The target, ADP ribosylation factor like GTPase 16 from the bat Myotis myotis: MGPIWPSYYGNCRSLLFMIDASNPTQLSAACAQLLGLLSAEPLAEAQVLILFNKTDLSCYMTVEEMKSLIRLPDIIACAKQNITVADISARTGTGLTQVLRWLQDTHGAG

The starting design, a 63-residue minibinder: MLKLVKLEEEEIDEGTYLYIYAIEDENSKKPYLLVVNATKESEEEVEEALRLILKLANEVENQ

In silico complex, binder last:
């Protein structure tokens, strides 16, 4: 893993992390990246939005099963950050109003 | 005004990428960091959706 990202952390107010909910085989890799970001000191007080994208596509694992598999409730409970979760579809637009609202809330809190 | 800036992409598996963006605010020095796990095809859908969200957010800000 070549994490070139550390130069970006130090000047960020918030984190959005999008997970491809149609591809469970990549779930552990995505989770590892998420956990690394949540543990980064520069992001310790960031507001976080986790997005599960492609909820409109059929998959052998439901989004709720994926959340359980990565232990999302435990991640949220143990994190220092305030974490919000949204299920979305970029293709159909489902859930994007919640993303908009989150951006408005965090933009104003700034 | 919020705008989307594409920073980097990294292939983490065959056909699967991490796309890194910033959402920059002209009135603030601290952008949002956005990390997207997607295929190349779905990244285009994500980018289009994000640009729409930001357009709507910017229009509401003129309230």
């Amino acid at each position: 893993m070549g994490p070139i990202w550390p130069s970006y952390y130090g000047n960020c107010r918030s984190l959005l992390f999008m997970i491809d909910a149609s591809n469970p085989t990549q779930l552990s890799a995505a989770c590892a990246q998420l956990l690394g970001l949540l543990s980064a000191e520069p992001l310790a007080e960031a507001q976080v939005l986790i997005l599960f994208n492609k909820t409109d596509l059929s998959c052998y694992m439901t989004v709720e099963e994926m959340k359980s598999l990565i232990r999302l409730p435990d991640i949220i409970a143990c994190a220092k950050q305030n974490i919000t979760v949204a299920d979305i579809s970029a293709r159909t637009g489902t859930g994007l109003t919640q993303v908009l609202r989150w951006l408005q809330d965090t933009h104003g809190a700034g | 005004m919020l705008k989307l800036v594409k920073l980097e992409e990294e292939e983490i598996d065959e056909g699967t990428y991490l796309y890194i963006y910033a959402i920059e605010d002209e009135n603030s020095k601290k952008p949002y960091l956005l990390v997207v796990n997607a295929t190349k095809e779905s990244e285009e859908e994500v980018e289009e959706a994000l640009r729409l969200i930001l357009k709507l957010a910017n229009e509401v800000e003129n309230q």

The site centered on a target strand running from S14 to M18. The binder's third strand paired with it through backbone hydrogen bonds, while the binder's helix lay against target A90, L96, V99 and L100. Its first two strands reached target W5, Y8, Q26 and Q33.

All structures and outcomes here are predictions, with no measured affinities behind them. A script made each variant by editing the incumbent, the best design so far. Edits always refer to binder positions.

The first variant combined L2I, T16G and V35L. Binder L2 had touched target H107, T16 had rested on target Q26, and V35 had sat against target F17. The calculation disfavored the set. L35 kept the strand pairing and reached target L37, but I2 made no lasting contact and G16 only grazed target Q26. Those losses may have outweighed the added packing, especially as glycine tends to destabilize strands.

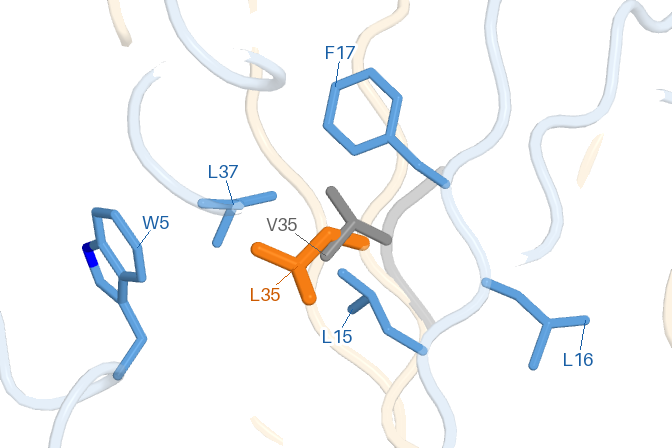
V35L near target L15, F17 and L37, with the old side chain gray, the new one orange and target residues blue. These views use one predicted model apiece and draw its polar contacts as dashes; the description keeps to bonds found in a majority of the models.

Next came E45A, A49R and L56V, all in the helix, where the old residues had met target R91, A90 and L100, respectively. This variant was computed to be unfavorable. V56 kept its partner and A45 did not, while R49 brought a positive charge close to target K54. Removing an acid and adding a base probably suited this positively charged patch poorly.

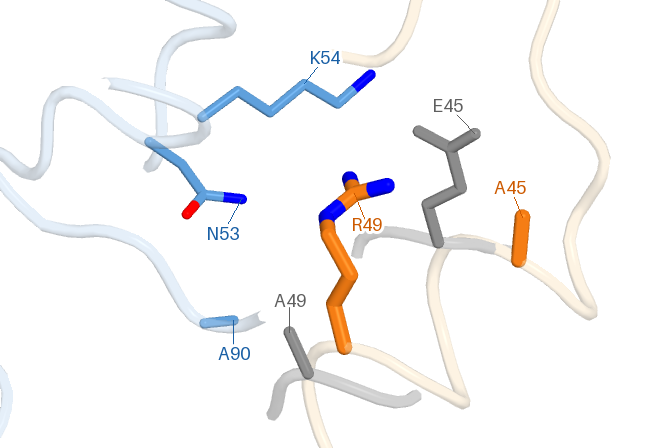
A49R and E45A beside target N53, K54 and A90, with the old binder laid onto the new pose.

L7A, Y32K and L33K changed the sheet. L7 had touched target Y8, Y32 had nestled among target L16, W102 and L103, and L33 had met target Y9, C12 and L15. The combination was disfavored by the calculation. A7 held its contact, but K32 lost the tyrosine's packing, and K33 gave up its strand pairing and met target L103 and T106 instead. Lysines seemed poor substitutes on these largely nonpolar surfaces.

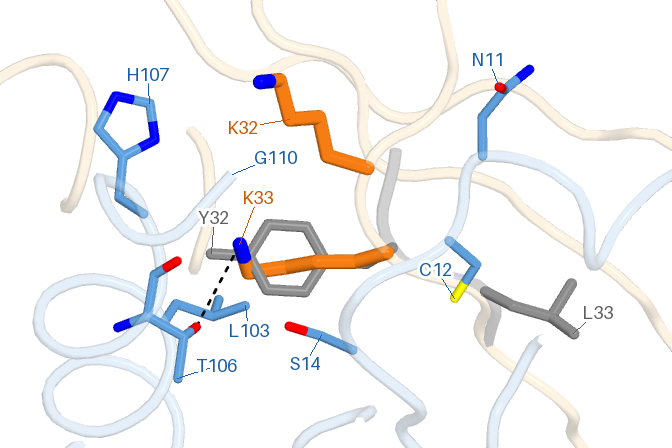
Y32K and L33K among target C12, S14, L103 and T106.

D13E and S42R replaced residues that had hydrogen-bonded to target Q26 and K54, respectively. The calculation favored the pair, and this variant became the incumbent. In the first strand, E13 now leaned on target A29, while R42 in the helix hydrogen-bonded to target S22. Longer side chains may have reached this end of the site more comfortably, though neither edit was tried alone.

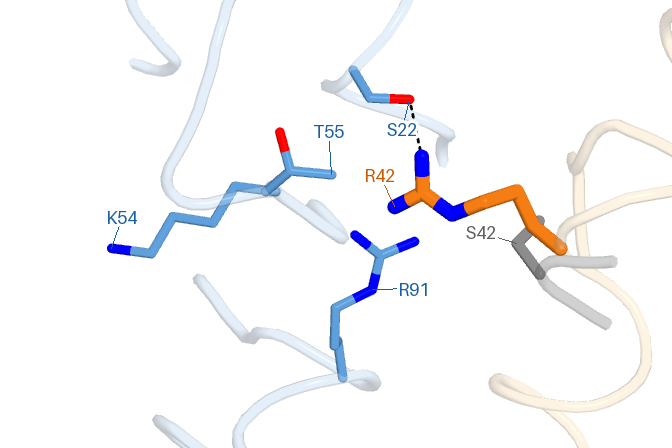
S42R with target S22, K54, T55 and R91.

Then came I12V, L33S and L34R. I12 had contacted target A29, L33 had paired with target S14 and L16, and L34 had lain against the side chain of that same leucine. The result was computed to be strongly unfavorable. R34 still met target L16, but V12 and S33 made only glancing contacts, and the backbone bonds at 33 disappeared. Making both leucines polar probably undermined the center of the interface.

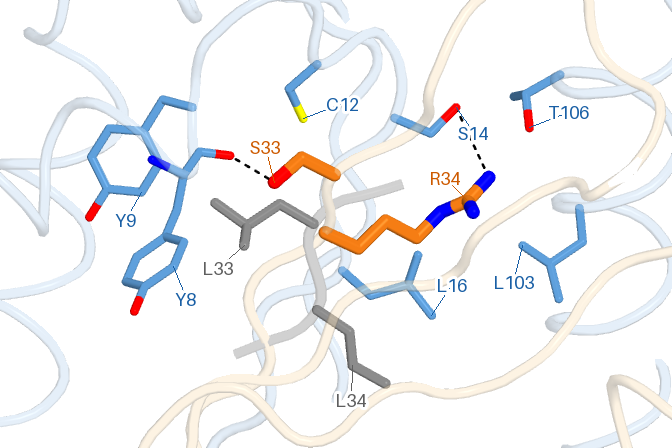
L33S and L34R near target Y9, C12, S14 and L16.

E8H, N37P and A49T followed. E8 had touched target W5, A49 had touched target A90, and N37, in the third strand, had hydrogen-bonded to the backbone of target M18 and D20. Favored by the calculation, all three edits were carried forward. H8 and T49 kept their partners, and binder L50 and L52 joined the interface. Proline has no backbone NH to donate, and P37 traded the hydrogen bonds for packing against target F17 and A30. The added nonpolar contact may have repaid that loss.

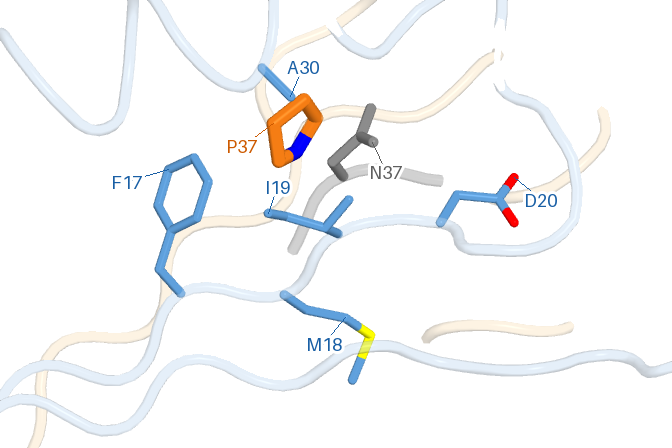
N37P beside target F17, M18, D20 and A30.

K30Y, L34Y and L52F introduced aromatic rings. K30, in a loop, had hydrogen-bonded to the backbone of target A109, while L34 and L52 had touched target L16 and A90. The calculation strongly disfavored this variant. Y30 met target Y8, F52 met target L96, and Y34 stayed on target L16, which binder Y32 no longer touched. The rings may have been too bulky for the existing fit.

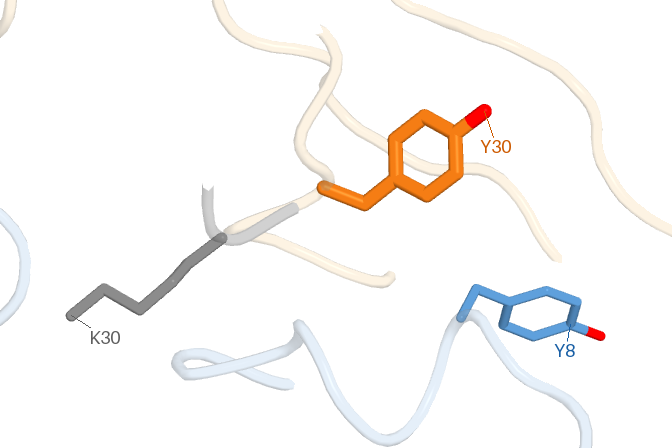
K30Y and target Y8, with the old binder laid onto the new pose.

K29R in the loop and E48A in the helix altered residues that had no persistent partner on the target. The pair was computed to be neutral, and the incumbent stayed. Neither replacement found a partner, which likely explains the indifference.

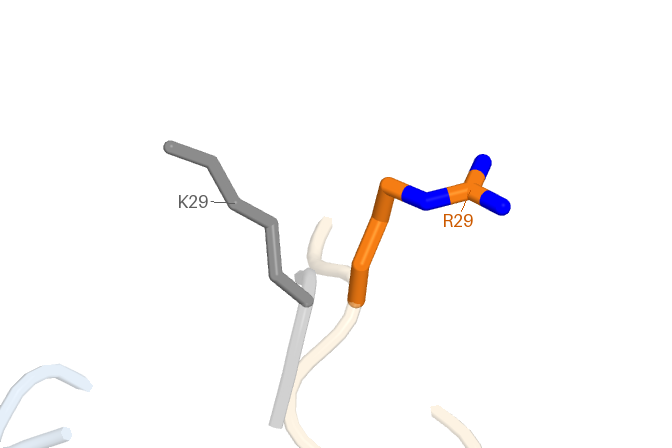
K29R, with no target residue close enough to be drawn.

K30I, L34I and L52I put isoleucine at the positions that had contacted target A109, L16 and A90. The calculation saw little difference, so the edits were not kept. I30 rested on target H107, I34 retained target L16, and I52 only brushed target A90 and L96. Unlike the aromatic set, these aliphatic side chains were tolerated, perhaps because they added no bulk.

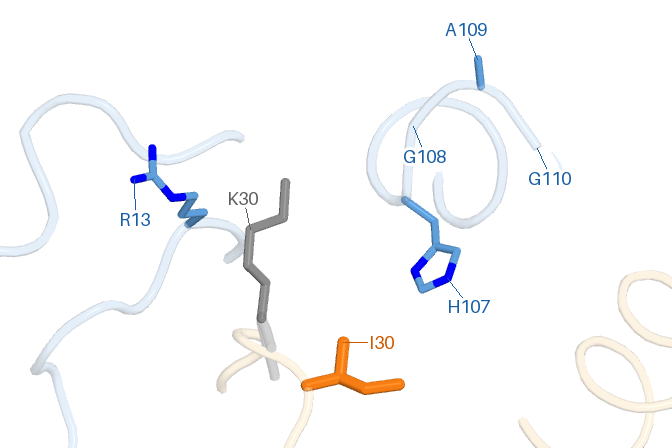
K30I near target R13, H107 and A109.

Another variant carried D25T, R42Q and E61N. Loop residue D25 had hydrogen-bonded to target H107, which E61 had skimmed from the helix, and R42 had by now formed a salt bridge with target D20. The computed outcome was essentially unchanged, leaving the incumbent in place. T25 still touched target H107, N61 grazed target Q104, and Q42 hydrogen-bonded to target D20 and Q26. A long neutral side chain could apparently stand in for the charged one.

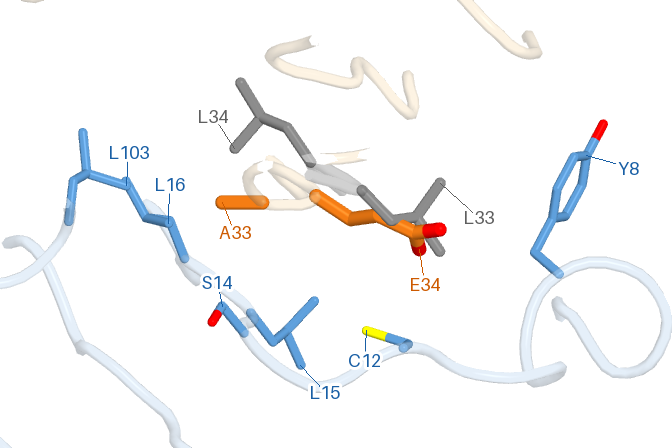
R42Q with target D20, S22 and Q26.

E10Y, L33A and L34E returned to the sheet. E10 had scarcely reached target W5, whereas L33 had packed against target Y9 and L15, and L34 against target L16. This set was heavily disfavored by the calculation. Y10 gained target I4, W5 and Y8, but the backbone bonds to target S14 and L16 passed from binder position 33 to 34. The strand appeared to have slipped out of register without its leucines.

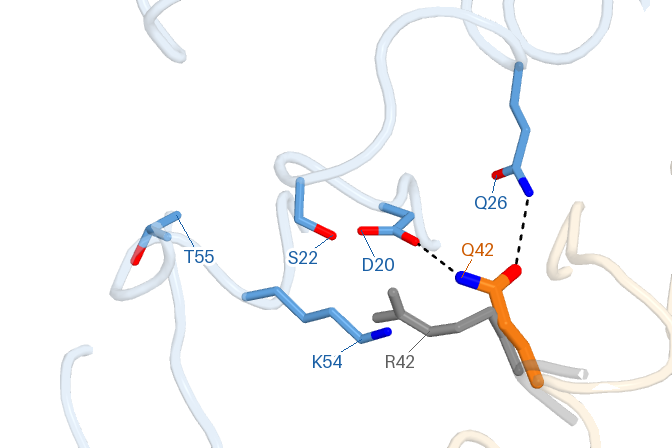
L33A and L34E along target S14, L15 and L16, with the old binder laid onto the new pose.

P37W, R42N and E45N were tried together. P37 had lain against target F17 and A30, R42 had engaged target D20 and S22, and E45 had touched target T55. The variant was computed to be highly unfavorable. Yet W37 restored backbone pairing and spread onto target Q26, A29 and Q33, and both asparagines made hydrogen bonds with the target. The contacts did not explain the result.

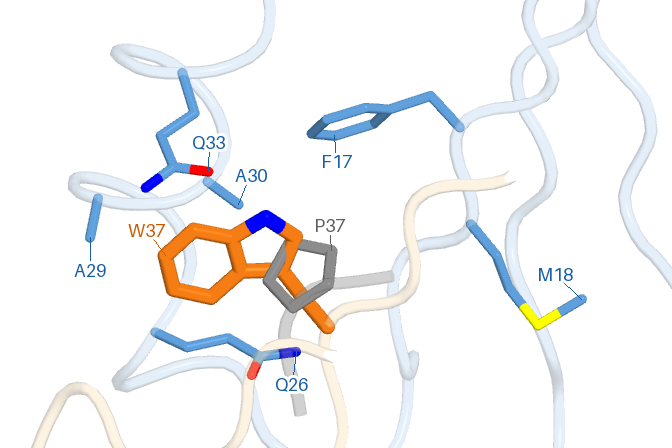
P37W among target F17, Q26, A29, A30 and Q33.

With I12L, P37S and T49M, the outgoing residues had touched target Q33, the F17 and A30 patch, and A90, respectively. The calculation disfavored the change. L12 kept its partner, S37 exchanged packing for backbone bonds, and M49 extended to target I88 and L96. Meanwhile binder L50 and L52 lost their contacts, suggesting that methionine's reach came at its neighbors' expense.

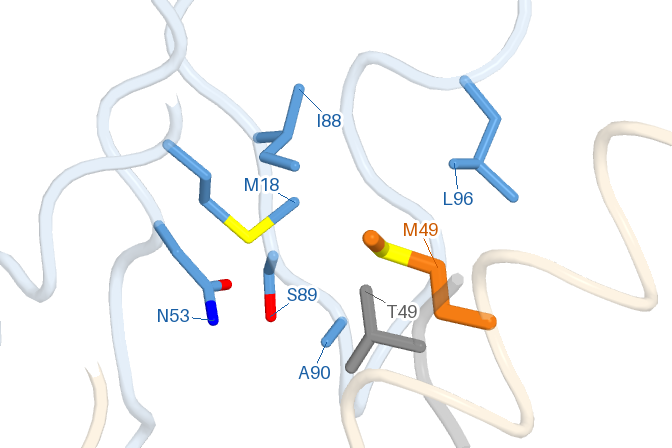
T49M beside target I88, A90 and L96.

I20F, I53W and L56E replaced aliphatic residues that had met target W5, L96 and L100, respectively. They were computed to be very unfavorable as a group. F20 stayed on target W5, W53 added target I88 and A90, and E56 lay against target L96. Binder Y32 also lost its hold on target W102 and T106. A bulky ring and a charge on the helix's nonpolar face may have disturbed its seating.

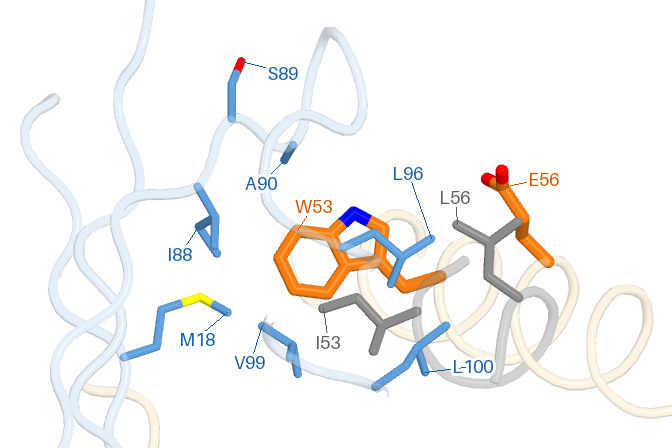
I53W and L56E near target I88, A90, L96 and L100.

Next were T16I, K30I and P31R. In the second strand, T16 had hydrogen-bonded to target Q26, while K30 had bonded to the backbone of target A109 and P31 had skimmed target C12 and S14. This variant was favored by the calculation and became the incumbent. I16 packed against target Q26 and A29, I30 settled on target C12, and R31 remained peripheral. Extra nonpolar contact plausibly helped, but no single edit can be credited, and K30I had already appeared in a neutral set.

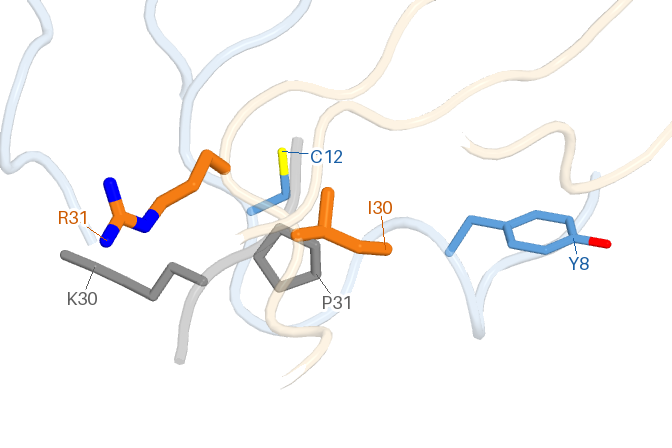
K30I and P31R with target Y8 and C12, the old binder laid onto the new pose.

L18I and V60T edited the second strand and the helix. L18 had spanned target W5 and Q33, and V60 had touched target L103, Q104 and H107. The calculation was indifferent, and the incumbent remained. I18 let go of target W5 and T60 of target H107, so those particular contacts seemed dispensable.

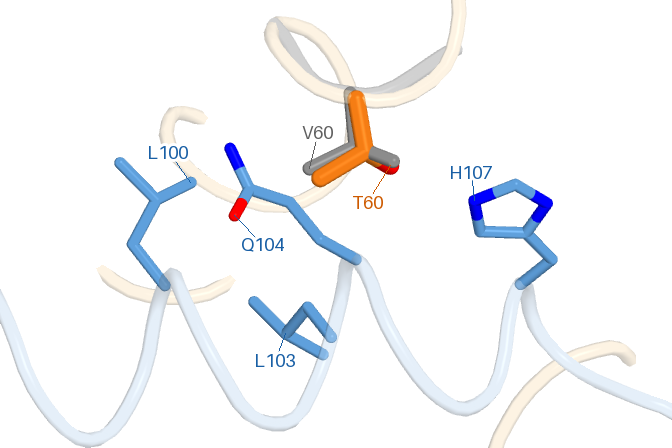
V60T near target L103, Q104 and H107.

L18Y, T49I and A57Y came next. L18 had bridged target W5 and Q33, T49 had come to rest on target M18, and A57 had only just reached target L103. The calculation strongly disfavored the trio. Y18 kept both partners, I49 moved to target I88 and A90, and Y57 engaged target L103, Q104 and H107. Binder I53 left target L16, hinting that the larger residues had pushed the helix away from the target's strand.

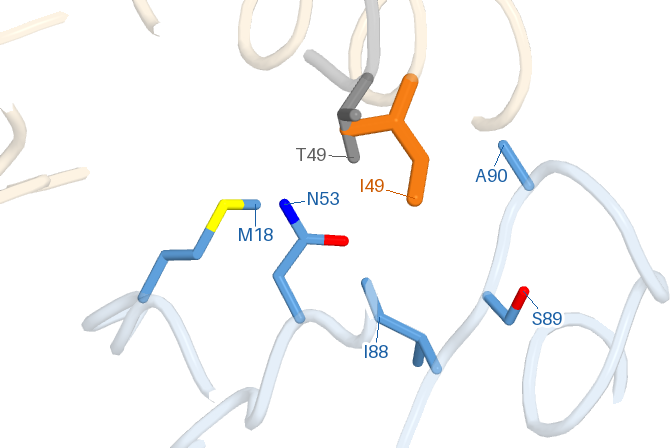
T49I with target M18, I88 and A90.

The best design overall carried E8H, D13E, T16I, K30I, P31R, N37P, S42R and A49T, and the calculation strongly favored it over the start, with a confidently predicted interface.

Its sequence: MLKLVKLHEEEIEEGIYLYIYAIEDENSKIRYLLVVPATKEREEEVEETLRLILKLANEVENQ

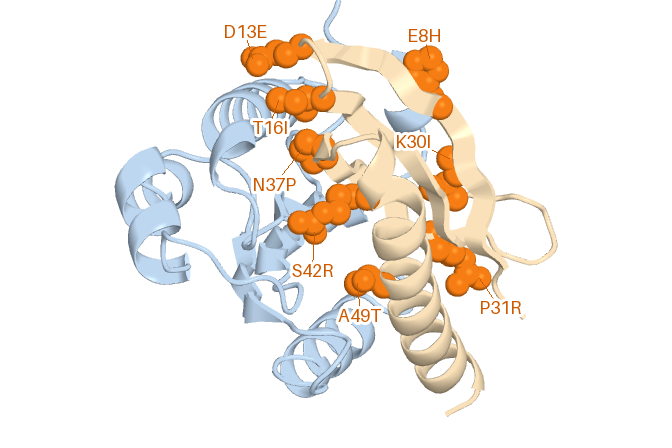
The final complex, with the target pale blue, the binder pale orange and side chains that differ from the start as orange spheres.

For this target, the predictions favored a binder strand paired with target S14, L16 and M18, with nonpolar side chains on both faces. On the binder, that meant tyrosine at 32, leucine at 33, leucine or isoleucine at 34, and valines at 35 and 36, followed by proline at 37. The helix supplied a second nonpolar surface through L50, L52, I53 and L56, with a small residue such as threonine at 49. Around the rim, the favored design placed isoleucines at 16 and 30 and a long hydrogen-bond donor at 42, facing target D20.

Because edits came in groups, these preferences are inferences. The predictions argued against small or charged residues at binder position 33, charges at 34, 49 or 56, and large rings at 34, 52, 53 or 57. Extra contacts from a bigger side chain were no guarantee of better predicted binding, and modest aliphatic packing around an intact strand pairing generally fared best.